Nanobody design against a Marispirochaeta zinc/iron-chelating domain-containing protein

The starting design is a 114-residue nanobody (VHH), modelled against an acidic patch of helix and loops on its target, a zinc/iron-chelating domain-containing protein from Marispirochaeta.

Target sequence: MERLLRILPERARKAEKDQTKYLRRLRDKNPKKLDEMFRRLHDEVFADIDCLDCANCCKTISPRFKKRDIERIAGHLNMHPKTFRLTYLEIDEDDDWVLKKLPCPFLGEDNYCSIYEVRPKACIEYPHTNVKNMRGHLVIARKNLSVCPAVFEIVERLRKEYPL

Starting binder: DVQLQESGGGLVQAGGSLRLSCAASGSVSSFQMMGWWRQAPGKEREFVARILRSGAILLADSVKGRFTISIDSAENTLALQMNRLKPEDTAVYYCFAVTKTRYWGQGTQVTVSS

The predicted pose of the binder on its target:
């Protein structure tokens, strides 16, 4: 894992034009089996990649926190939702609640999330490569290419198996 | 429910070695992660080492080169081999395991005398 994370920024930079072009063409073509293609590759890639070994998303980006996430997490921590927001969150330019600081304050040194059972929906669904309506998630996949080695590998295998 | 029981703690002189074991009520190969944290008197818990089901290991910087973490499938235990022990290693050592949630053992005392 450590080697994959070290080289990922340069690999993503080199592939950016080709991957962006490919994902745009894929969105326009919208194959009938798009969701199935992603789900199969997701399962194959995550058989070899463990998020507990990686944790790069927890270190480098913030999930969006919905009102229901804030209420659930605050309850788990025995905090008022307002106190939770003031302590851990801020509003970004899209009016979404996001973490004030990175790395995520809930990520332990062992790469285990201290609020795993109640984590935000965005963390549960990350990296969004095995969801219904994958056509609508290709922008998110593109953004994750430099963050998640699994997303990078999924898109590279897809480009090879289904050239456009 | 997972039950964890540490053993192998004790008193040892600086420069010595100890081997901690953690027995689990479930198969150790079924956990996503197992590892060790420690807590010295008056201090917060400190990460020591963890091992993933894949065999991937992470060690705290303070123990790299001195401590080794492993799974003994035959004994169904997690082990922590601690070499070249220092007085700063004195703490209660807690085993943990992760499935859907994290489970902790009760701890075992390690005391390193100068």
């Amino acid at each position: 894992m450590e080697r994959l994370l070290r080289i990922l920024p340069e690999r993503a930079r080199k592939a950016e034009k080709d991957q962006t072009k490919y994902l745009r063409r894929l969105r326009d073509k919208n194959p009938k089996k798009l969701d199935e293609m992603f789900r199969r590759l997701h399962d194959e890639v995550f058989a070899d990649i463990d998020c507990l070994d990686c944790a790069n998303c927890c270190k480098t980006i913030s999930p969006r926190f919905k009102k229901r996430d804030i209420e659930r997490i605050a309850g788990h921590l025995n905090m008022h939702p307002k106190t939770f927001r003031l302590t851990y969150l801020e509003i970004d330019e899209d009016d979404d609640w996001v973490l004030k600081k990175l790395p995520c304050p809930f990520l332990g040194e062992d790469n285990y999330c201290s609020i795993y059972e109640v984590r935000p929906k965005a963390c549960i669904e990350y990296p969004h490569t095995n969801v219904k309506n994958m056509r609508g998630h290709l922008v998110i996949a593109r953004k994750n290419l430099s963050v998640c080695p699994a997303v990078f590998e999924i898109v590279e295998r897809l480009r090879k198996e289904y050239p456009l | 429910d997972v039950q964890l029981q540490e053993s192998g703690g004790g008193l040892v002189q600086a420069g010595g070695s100890l081997r901690l074991s953690c027995a689990a009520s479930g198969s150790v190969s079924s956990f996503q992660m197992m590892g060790w944290w420690r807590q010295a008197p008056g201090k917060e818990r400190e990460f020591v080492a963890r091992i993933l089901r894949s065999g991937a290991i992470l060690l705290a910087d303070s123990v790299k080169g001195r401590f080794t973490i492993s799974i003994d499938s035959a004994e169904n235990t997690l082990a922590l081999q601690m070499n070249r022990l220092k007085p700063e290693d004195t703490a209660v050592y807690y085993c943990f395991a992760v499935t859907k949630t994290r489970y902790w053992g009760q701890g075992t005392q390690v005391t390193v005398s100068s």

Numbering is sequential along each chain and follows no antibody scheme. Target Asp110 sits at the centre of the site. It forms a salt bridge with binder Arg102 and a hydrogen bond with binder Trp37, surrounded by binder Met33, Phe47, Arg50 and Phe96. In CDR2, Arg50 also pairs with target Asp53, while binder Leu52 rests against the target's own Leu52 and Asp53. In CDR3, Val98 lies against target Tyr112, and Thr101 hydrogen-bonds to target Glu117.

All structures and binding changes here are computed predictions, not measurements. Each trial mutates the template, meaning the best design so far.

1. With Leu52Glu and Arg102Gln introduced, the binder's predicted affinity falls sharply. The variant cannot be placed reliably, so only the old contacts offer clues. Gln102 lacks the charge that pairs with target Asp110, and Glu52 would bring an acid next to target Asp53. Either could account for the loss.

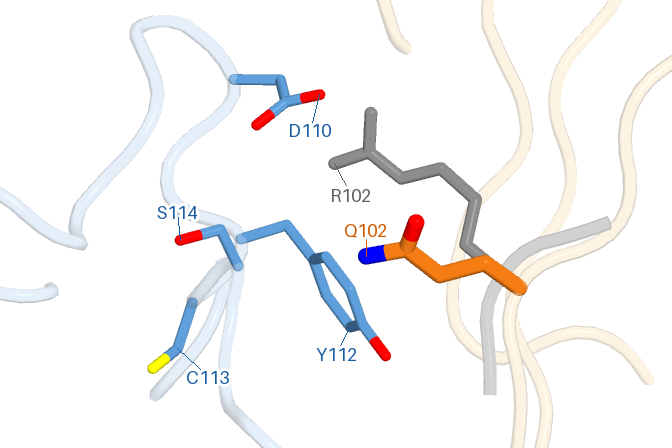
Arg102Gln laid onto the template's pose, with the old side chain gray, the new one orange, and target residues including Asp110 and Tyr112 blue. In every panel, a dashed line is a polar contact in that particular model; the text counts only contacts that most of the models share.

2. The predicted affinity of the Arg50Leu and Ala56Leu variant, set against the template, comes out far behind. No dependable binding mode emerges. Leu50 cannot keep the salt bridge to target Asp53, and Leu56 adds hydrophobic bulk where alanine only grazes that same carboxylate, which may leave the charge poorly compensated.

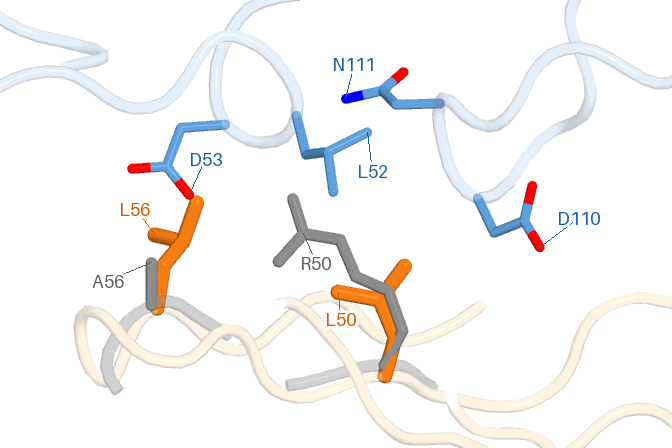
Arg50Leu and Ala56Leu beside target Leu52, Asp53, Asp110 and Asn111.

3. Provided Arg50Lys and Val98Glu are present, the binder's hold on the target is expected to loosen greatly. Its placement becomes uncertain. Lysine keeps the positive charge but lacks arginine's broad guanidinium group, which may matter between target Asp53 and Asp110. Glu98 could be equally responsible, since it replaces a hydrophobic contact to target Tyr112 with an acid facing an acidic surface.

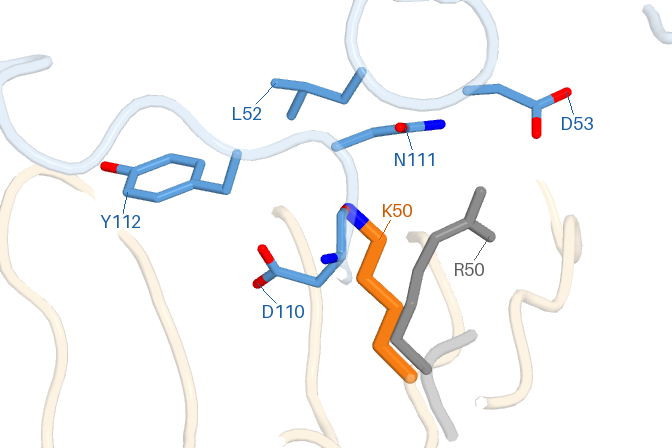
Arg50Lys with target Asp53, Asp110 and Tyr112.

4. With Arg50Asn and Thr101Tyr introduced, modelled affinity drops steeply, and no credible complex forms. Asparagine is neutral and probably too short to engage both target Asp53 and Asp110. Tyrosine retains a hydroxyl, but carries it much farther out than the threonine that hydrogen-bonds to target Glu117.

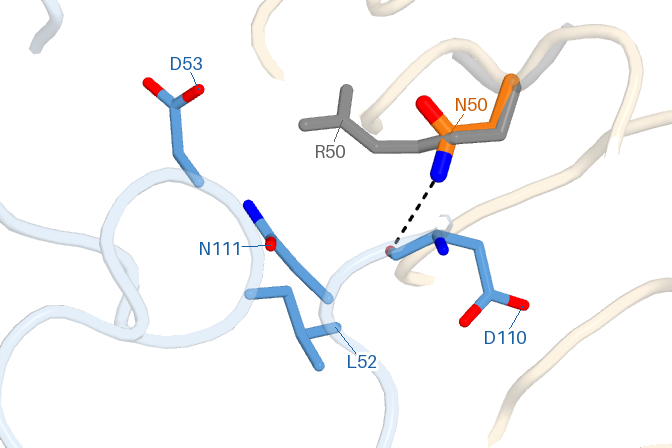
Arg50Asn near target Leu52, Asp53, Asp110 and Asn111.

5. The Val98Pro and Lys100Arg variant comes out far behind the template in computed affinity. Its contacts are unresolved. In the template, Val98 leans on target Tyr112, while Lys100 only brushes target Tyr112 and Tyr116. Proline restricts the backbone and could distort CDR3, though the arginine may also contribute.

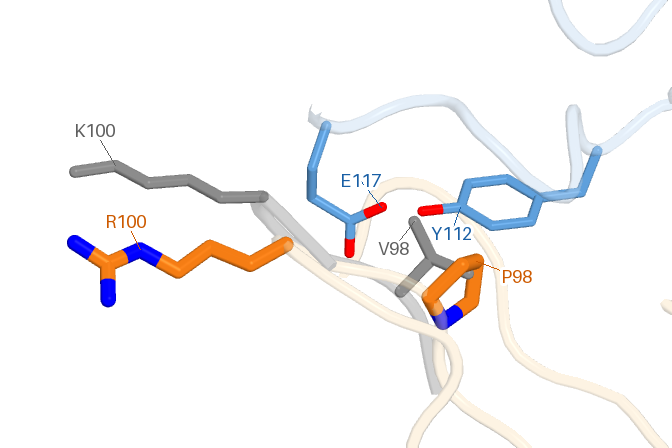
Val98Pro and Lys100Arg laid onto the template's pose, with target Tyr112 and Glu117.

6. Provided Ala56Asp and Val98Ile are present, the binder's hold is predicted to loosen. Ile98 keeps the contact with target Tyr112, and binder Gln32 gains one with target Leu52. Asp56, however, presses against target Asp53, which alanine hardly reaches. Repulsion between the two carboxylates is the likeliest cost, although the larger side chain at 98 is not tested separately.

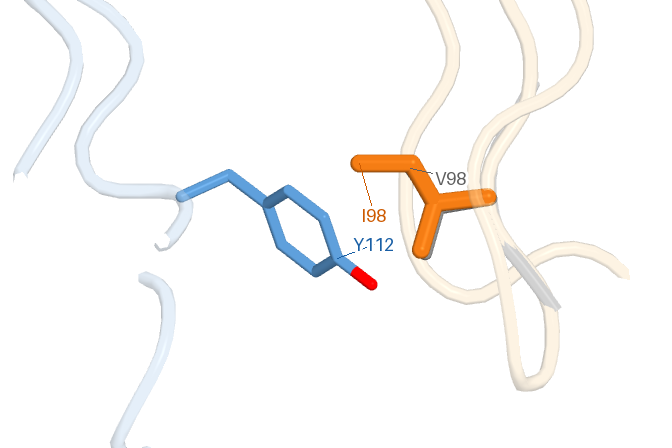
Val98Ile beside target Tyr112.

7. With Ala56Asn and Leu58Val introduced, predicted affinity rises. Both lie in CDR2, at the rim of the interface. Asn56, like alanine, only skims target Asp53, and Val58 keeps a faint contact with target Glu109 while withdrawing from Asp110. Binder Thr101 gains packing against target Tyr116 but loses its hydrogen bond to Glu117, and binder Arg50 loses its salt bridge to target Asp53. These contacts do not readily explain the gain. The variant becomes the template.

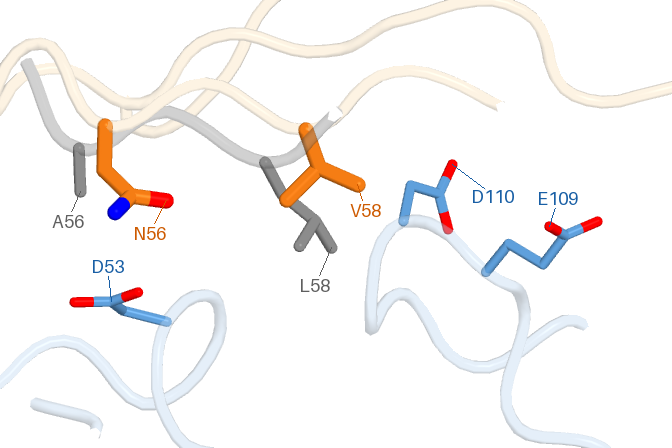
Ala56Asn and Leu58Val with target Asp53, Glu109 and Asp110.

8. The modelled affinity of the Gln32Val, Lys100Arg and Arg102Ile variant, set against the new template, comes out far behind, with no trustworthy pose. In the template, Gln32 touches target Leu52, and Lys100 has a backbone hydrogen bond with target Tyr116. Arg102 pairs with target Asp110 and meets Tyr112 through packing and a backbone hydrogen bond. Isoleucine cannot supply that ion pair, a plausible cause among several.

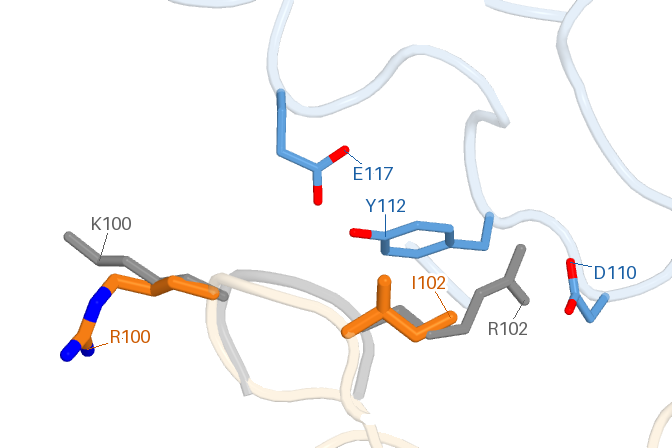
Lys100Arg and Arg102Ile laid onto the template's pose, with target Asp110, Tyr112 and Glu117.

9. Provided Arg50Asn, Phe96His and Thr101Met are present, the binder's hold is expected to weaken severely. The variant finds no settled position. Arg50 and Phe96 both flank target Asp110 in the template, so shrinking them may open the enclosure around it. What methionine does in place of threonine, against target Tyr116 and Glu117, cannot be read from this result.

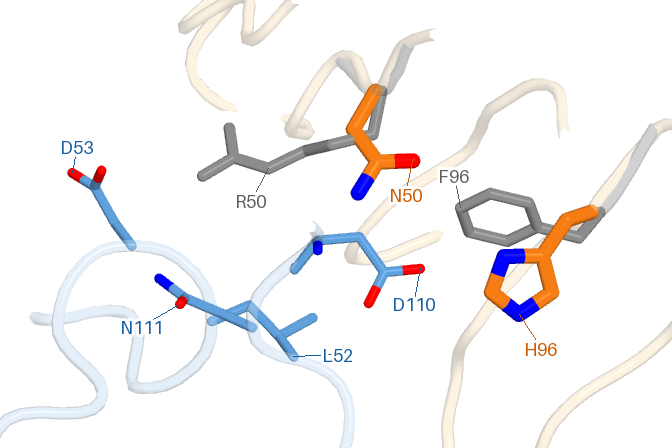
Arg50Asn and Phe96His laid onto the template's pose, near target Asp53 and Asp110.

10. With Gln32Arg and Thr101Leu introduced, computed affinity rises. In CDR1, Arg32 keeps glutamine's contact with target Leu52 and adds a salt bridge to target Asp50. Leu101 lies against target Tyr116 and Glu117 as threonine does, but offers the aromatic ring more nonpolar surface. The new charge pair and the packing may both help, and both mutations are carried forward.

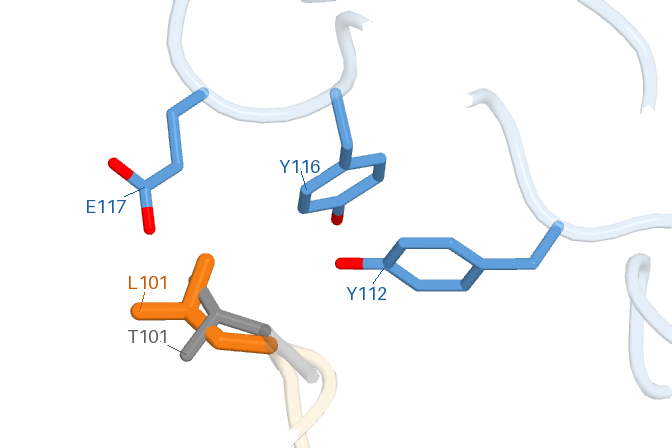
Thr101Leu with target Tyr112, Tyr116 and Glu117.

11. The Asn56Asp and Lys100Tyr variant comes out behind the updated template in predicted affinity. Asp56 again puts a negative charge close to target Asp53. Tyr100 only grazes target Tyr112 and Tyr116, whereas lysine rests against Tyr116. The parallel with trial 6 supports repulsion at position 56, though weaker CDR3 packing may share the blame.

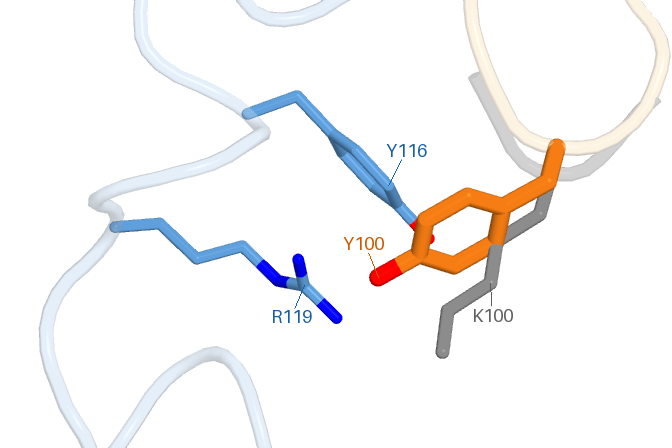
Lys100Tyr near target Tyr116 and Arg119.

12. Provided Arg32His and Arg50Asn are present, the modelled hold loosens greatly, and the binder's position is undetermined. Histidine is shorter than arginine and mostly neutral, so it is unlikely to keep the salt bridge to target Asp50. Asn50 probably gives up packing against target Asp110. Together they strip positive charge from a surface that faces several acids.

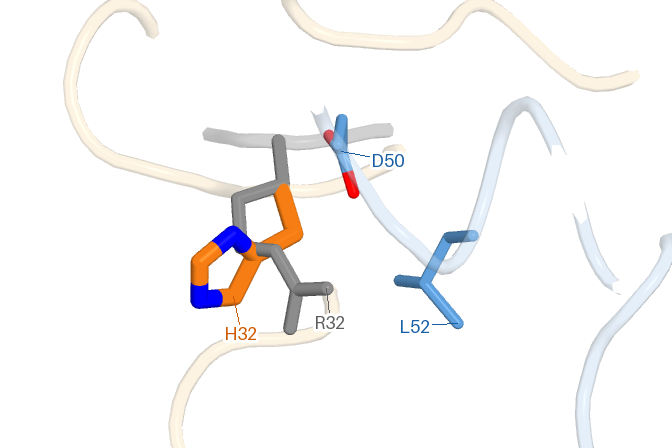
Arg32His beside target Asp50 and Leu52.

13. With Met33Leu and Lys100Arg introduced, predicted affinity falls sharply. In CDR1, Met33 touches both target Leu52 and Asp110, while the shorter, branched leucine reaches only Leu52. Arg100 keeps lysine's contact with target Tyr116. The contacts point to a gap beside target Asp110, but Lys100Arg also accompanies the large losses in trials 5 and 8 and cannot be cleared.

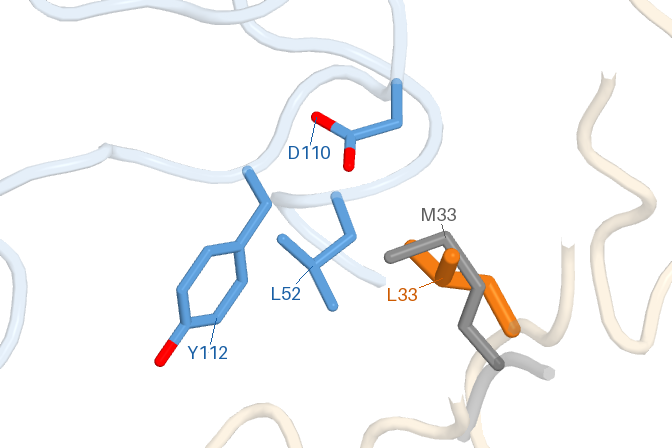
Met33Leu with target Leu52, Asp110 and Tyr112.

14. The computed affinity of the Phe96Arg and Val98Leu variant, set against the template, comes out far behind. No reliable complex is available to inspect. Arginine might seem a natural partner for target Asp110, but binder Arg50 and Arg102 already sit there, and a flat, neutral ring may fit better than another charge. Leu98 may also crowd the space that valine fills against target Leu52 and Tyr112.

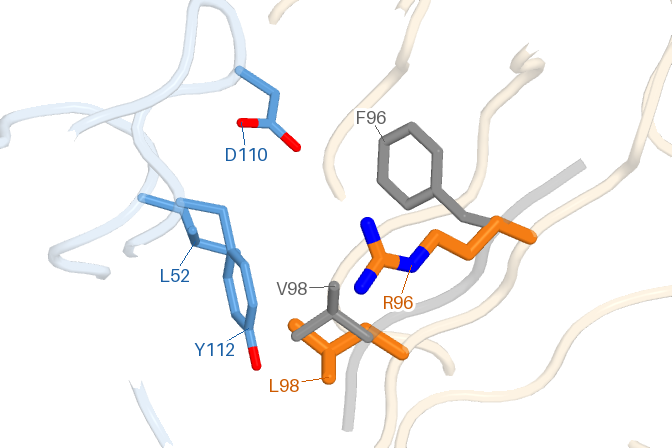
Phe96Arg and Val98Leu beside target Leu52, Asp110 and Tyr112.

15. Provided Arg32Thr and Arg50Leu are present, the binder's hold is predicted to slacken greatly, leaving no clear pose. Threonine cannot form a salt bridge with target Asp50, and leucine offers target Asp110 only hydrocarbon. Trial 12 removes the same arginines using different replacements, which suggests that the loss of their charge and reach is what matters.

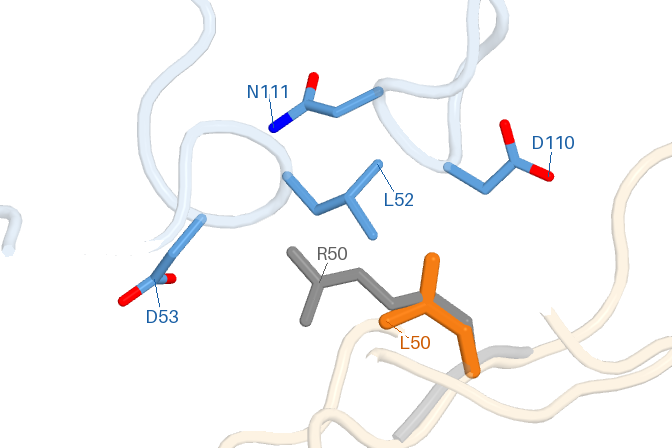
Arg50Leu laid onto the template's pose, with target Leu52, Asp53, Asp110 and Asn111.

16. With Asn56Tyr, Leu101Phe and Arg102Leu introduced, expected affinity drops steeply, and the docking is unreliable. Leu102 removes the charge that pairs with target Asp110. The new rings could also be too bulky, at 56 near target Asp53 and at 101 against target Tyr116 and Glu117, but their effects cannot be separated from the arginine's loss.

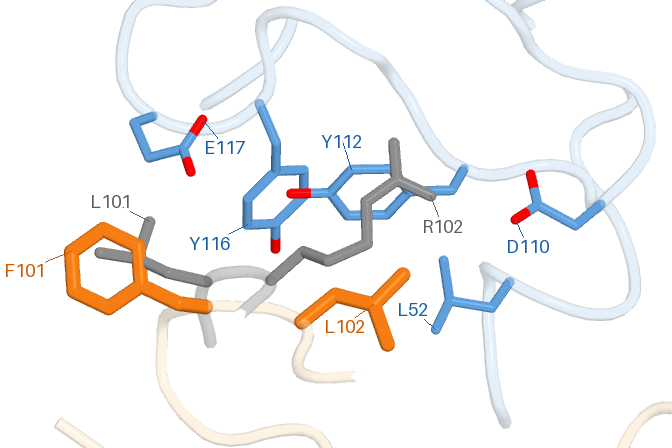
Leu101Phe and Arg102Leu with target Asp110, Tyr112, Tyr116 and Glu117.

17. The Arg50Ile and Arg102Lys variant comes out far behind the template in modelled affinity and has no well-defined placement. Both arginines contact target Asp110 in the template. Lys102 could in principle keep the salt bridge, but lacks arginine's flat, multiply hydrogen-bonding head. Keeping a positive charge at 102 is not enough, at least when position 50 turns hydrophobic.

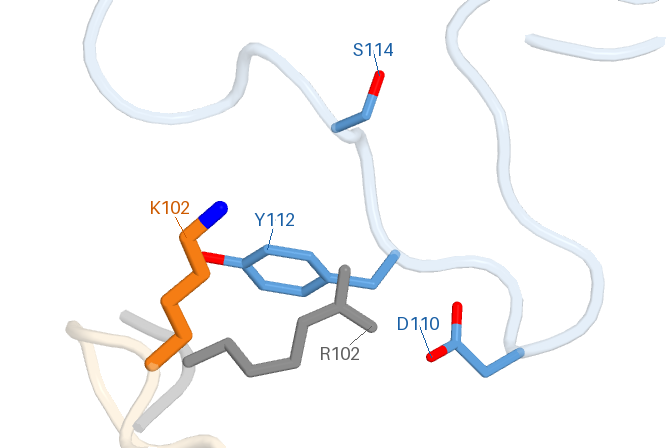
Arg102Lys laid onto the template's pose, near target Asp110, Tyr112 and Ser114.

18. Provided Leu52Met, Arg53Lys and Ser54Asn are present, the binder's hold is predicted to tighten. In the template, binder Leu52 contacts only target Asp53, whereas the longer methionine spreads across target Asp50, Leu52 and Asp53. Asn54 hydrogen-bonds to target Asp53, where serine has no lasting contact. Binder position 53 makes no consistent contact as either residue. Binder Arg50 regains its salt bridge to target Asp53, and binder Asn56 settles against the same acid. A closer fit of CDR2 on the helix probably explains the gain, and all three mutations are kept.

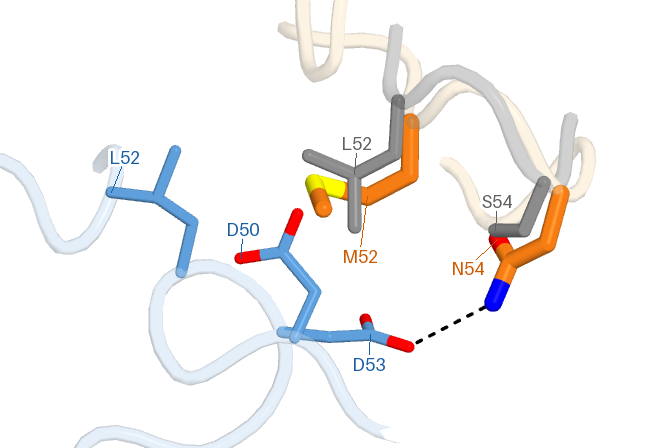
Leu52Met and Ser54Asn with target Asp50, Leu52 and Asp53.

The best design overall is the trial 18 variant, which carries Gln32Arg, Leu52Met, Arg53Lys, Ser54Asn, Ala56Asn, Leu58Val and Thr101Leu. Its predicted binding is far better than that of the starting design, and its interface is modelled with moderate confidence.

Final binder: DVQLQESGGGLVQAGGSLRLSCAASGSVSSFRMMGWWRQAPGKEREFVARIMKNGNIVLADSVKGRFTISIDSAENTLALQMNRLKPEDTAVYYCFAVTKLRYWGQGTQVTVSS

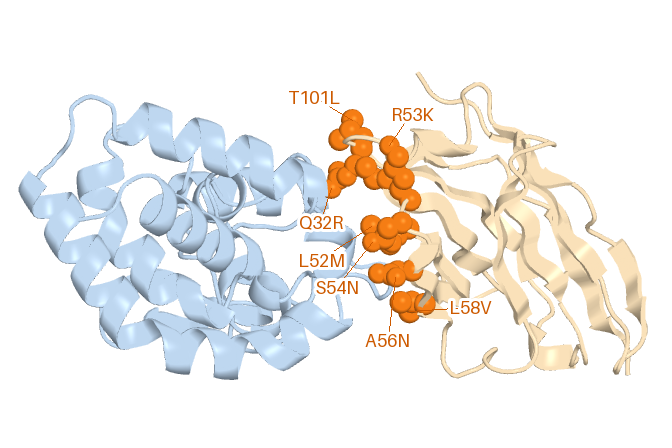
The final complex, with the target pale blue, the binder pale orange and the side chains that differ from the start as orange spheres.

The predictions favor a binder that surrounds this target's aspartates with arginines, neutral hydrogen-bond donors and close packing. Target Asp110 is held by a salt bridge from binder Arg102 and a hydrogen bond from framework Trp37, within a wall of binder Met33, Phe47, Arg50 and Phe96. Target Asp53 takes a salt bridge from binder Arg50 and, in the final model, hydrogen bonds from binder Asn54 and Asn56. Target Asp50 pairs with binder Arg32. Around these polar contacts, aliphatic side chains suit the surface: a flexible Met52 over the target helix, a compact Val98 against target Leu52 and Tyr112, and Leu101 against target Tyr116.

The predictions disfavor acidic residues facing this patch, most clearly at binder position 56. Every variant that replaces binder Arg50 or Arg102, even with lysine, fares far worse, as do those that alter Met33 or Phe96 or carry Lys100Arg, and no variant that replaces Val98 improves. Because the mutations always come in groups, these preferences are inferences for any single position. Taken together, they favor leaving the enclosure around target Asp110 intact and adding complementary contacts around target Asp50, Asp53 and Tyr116.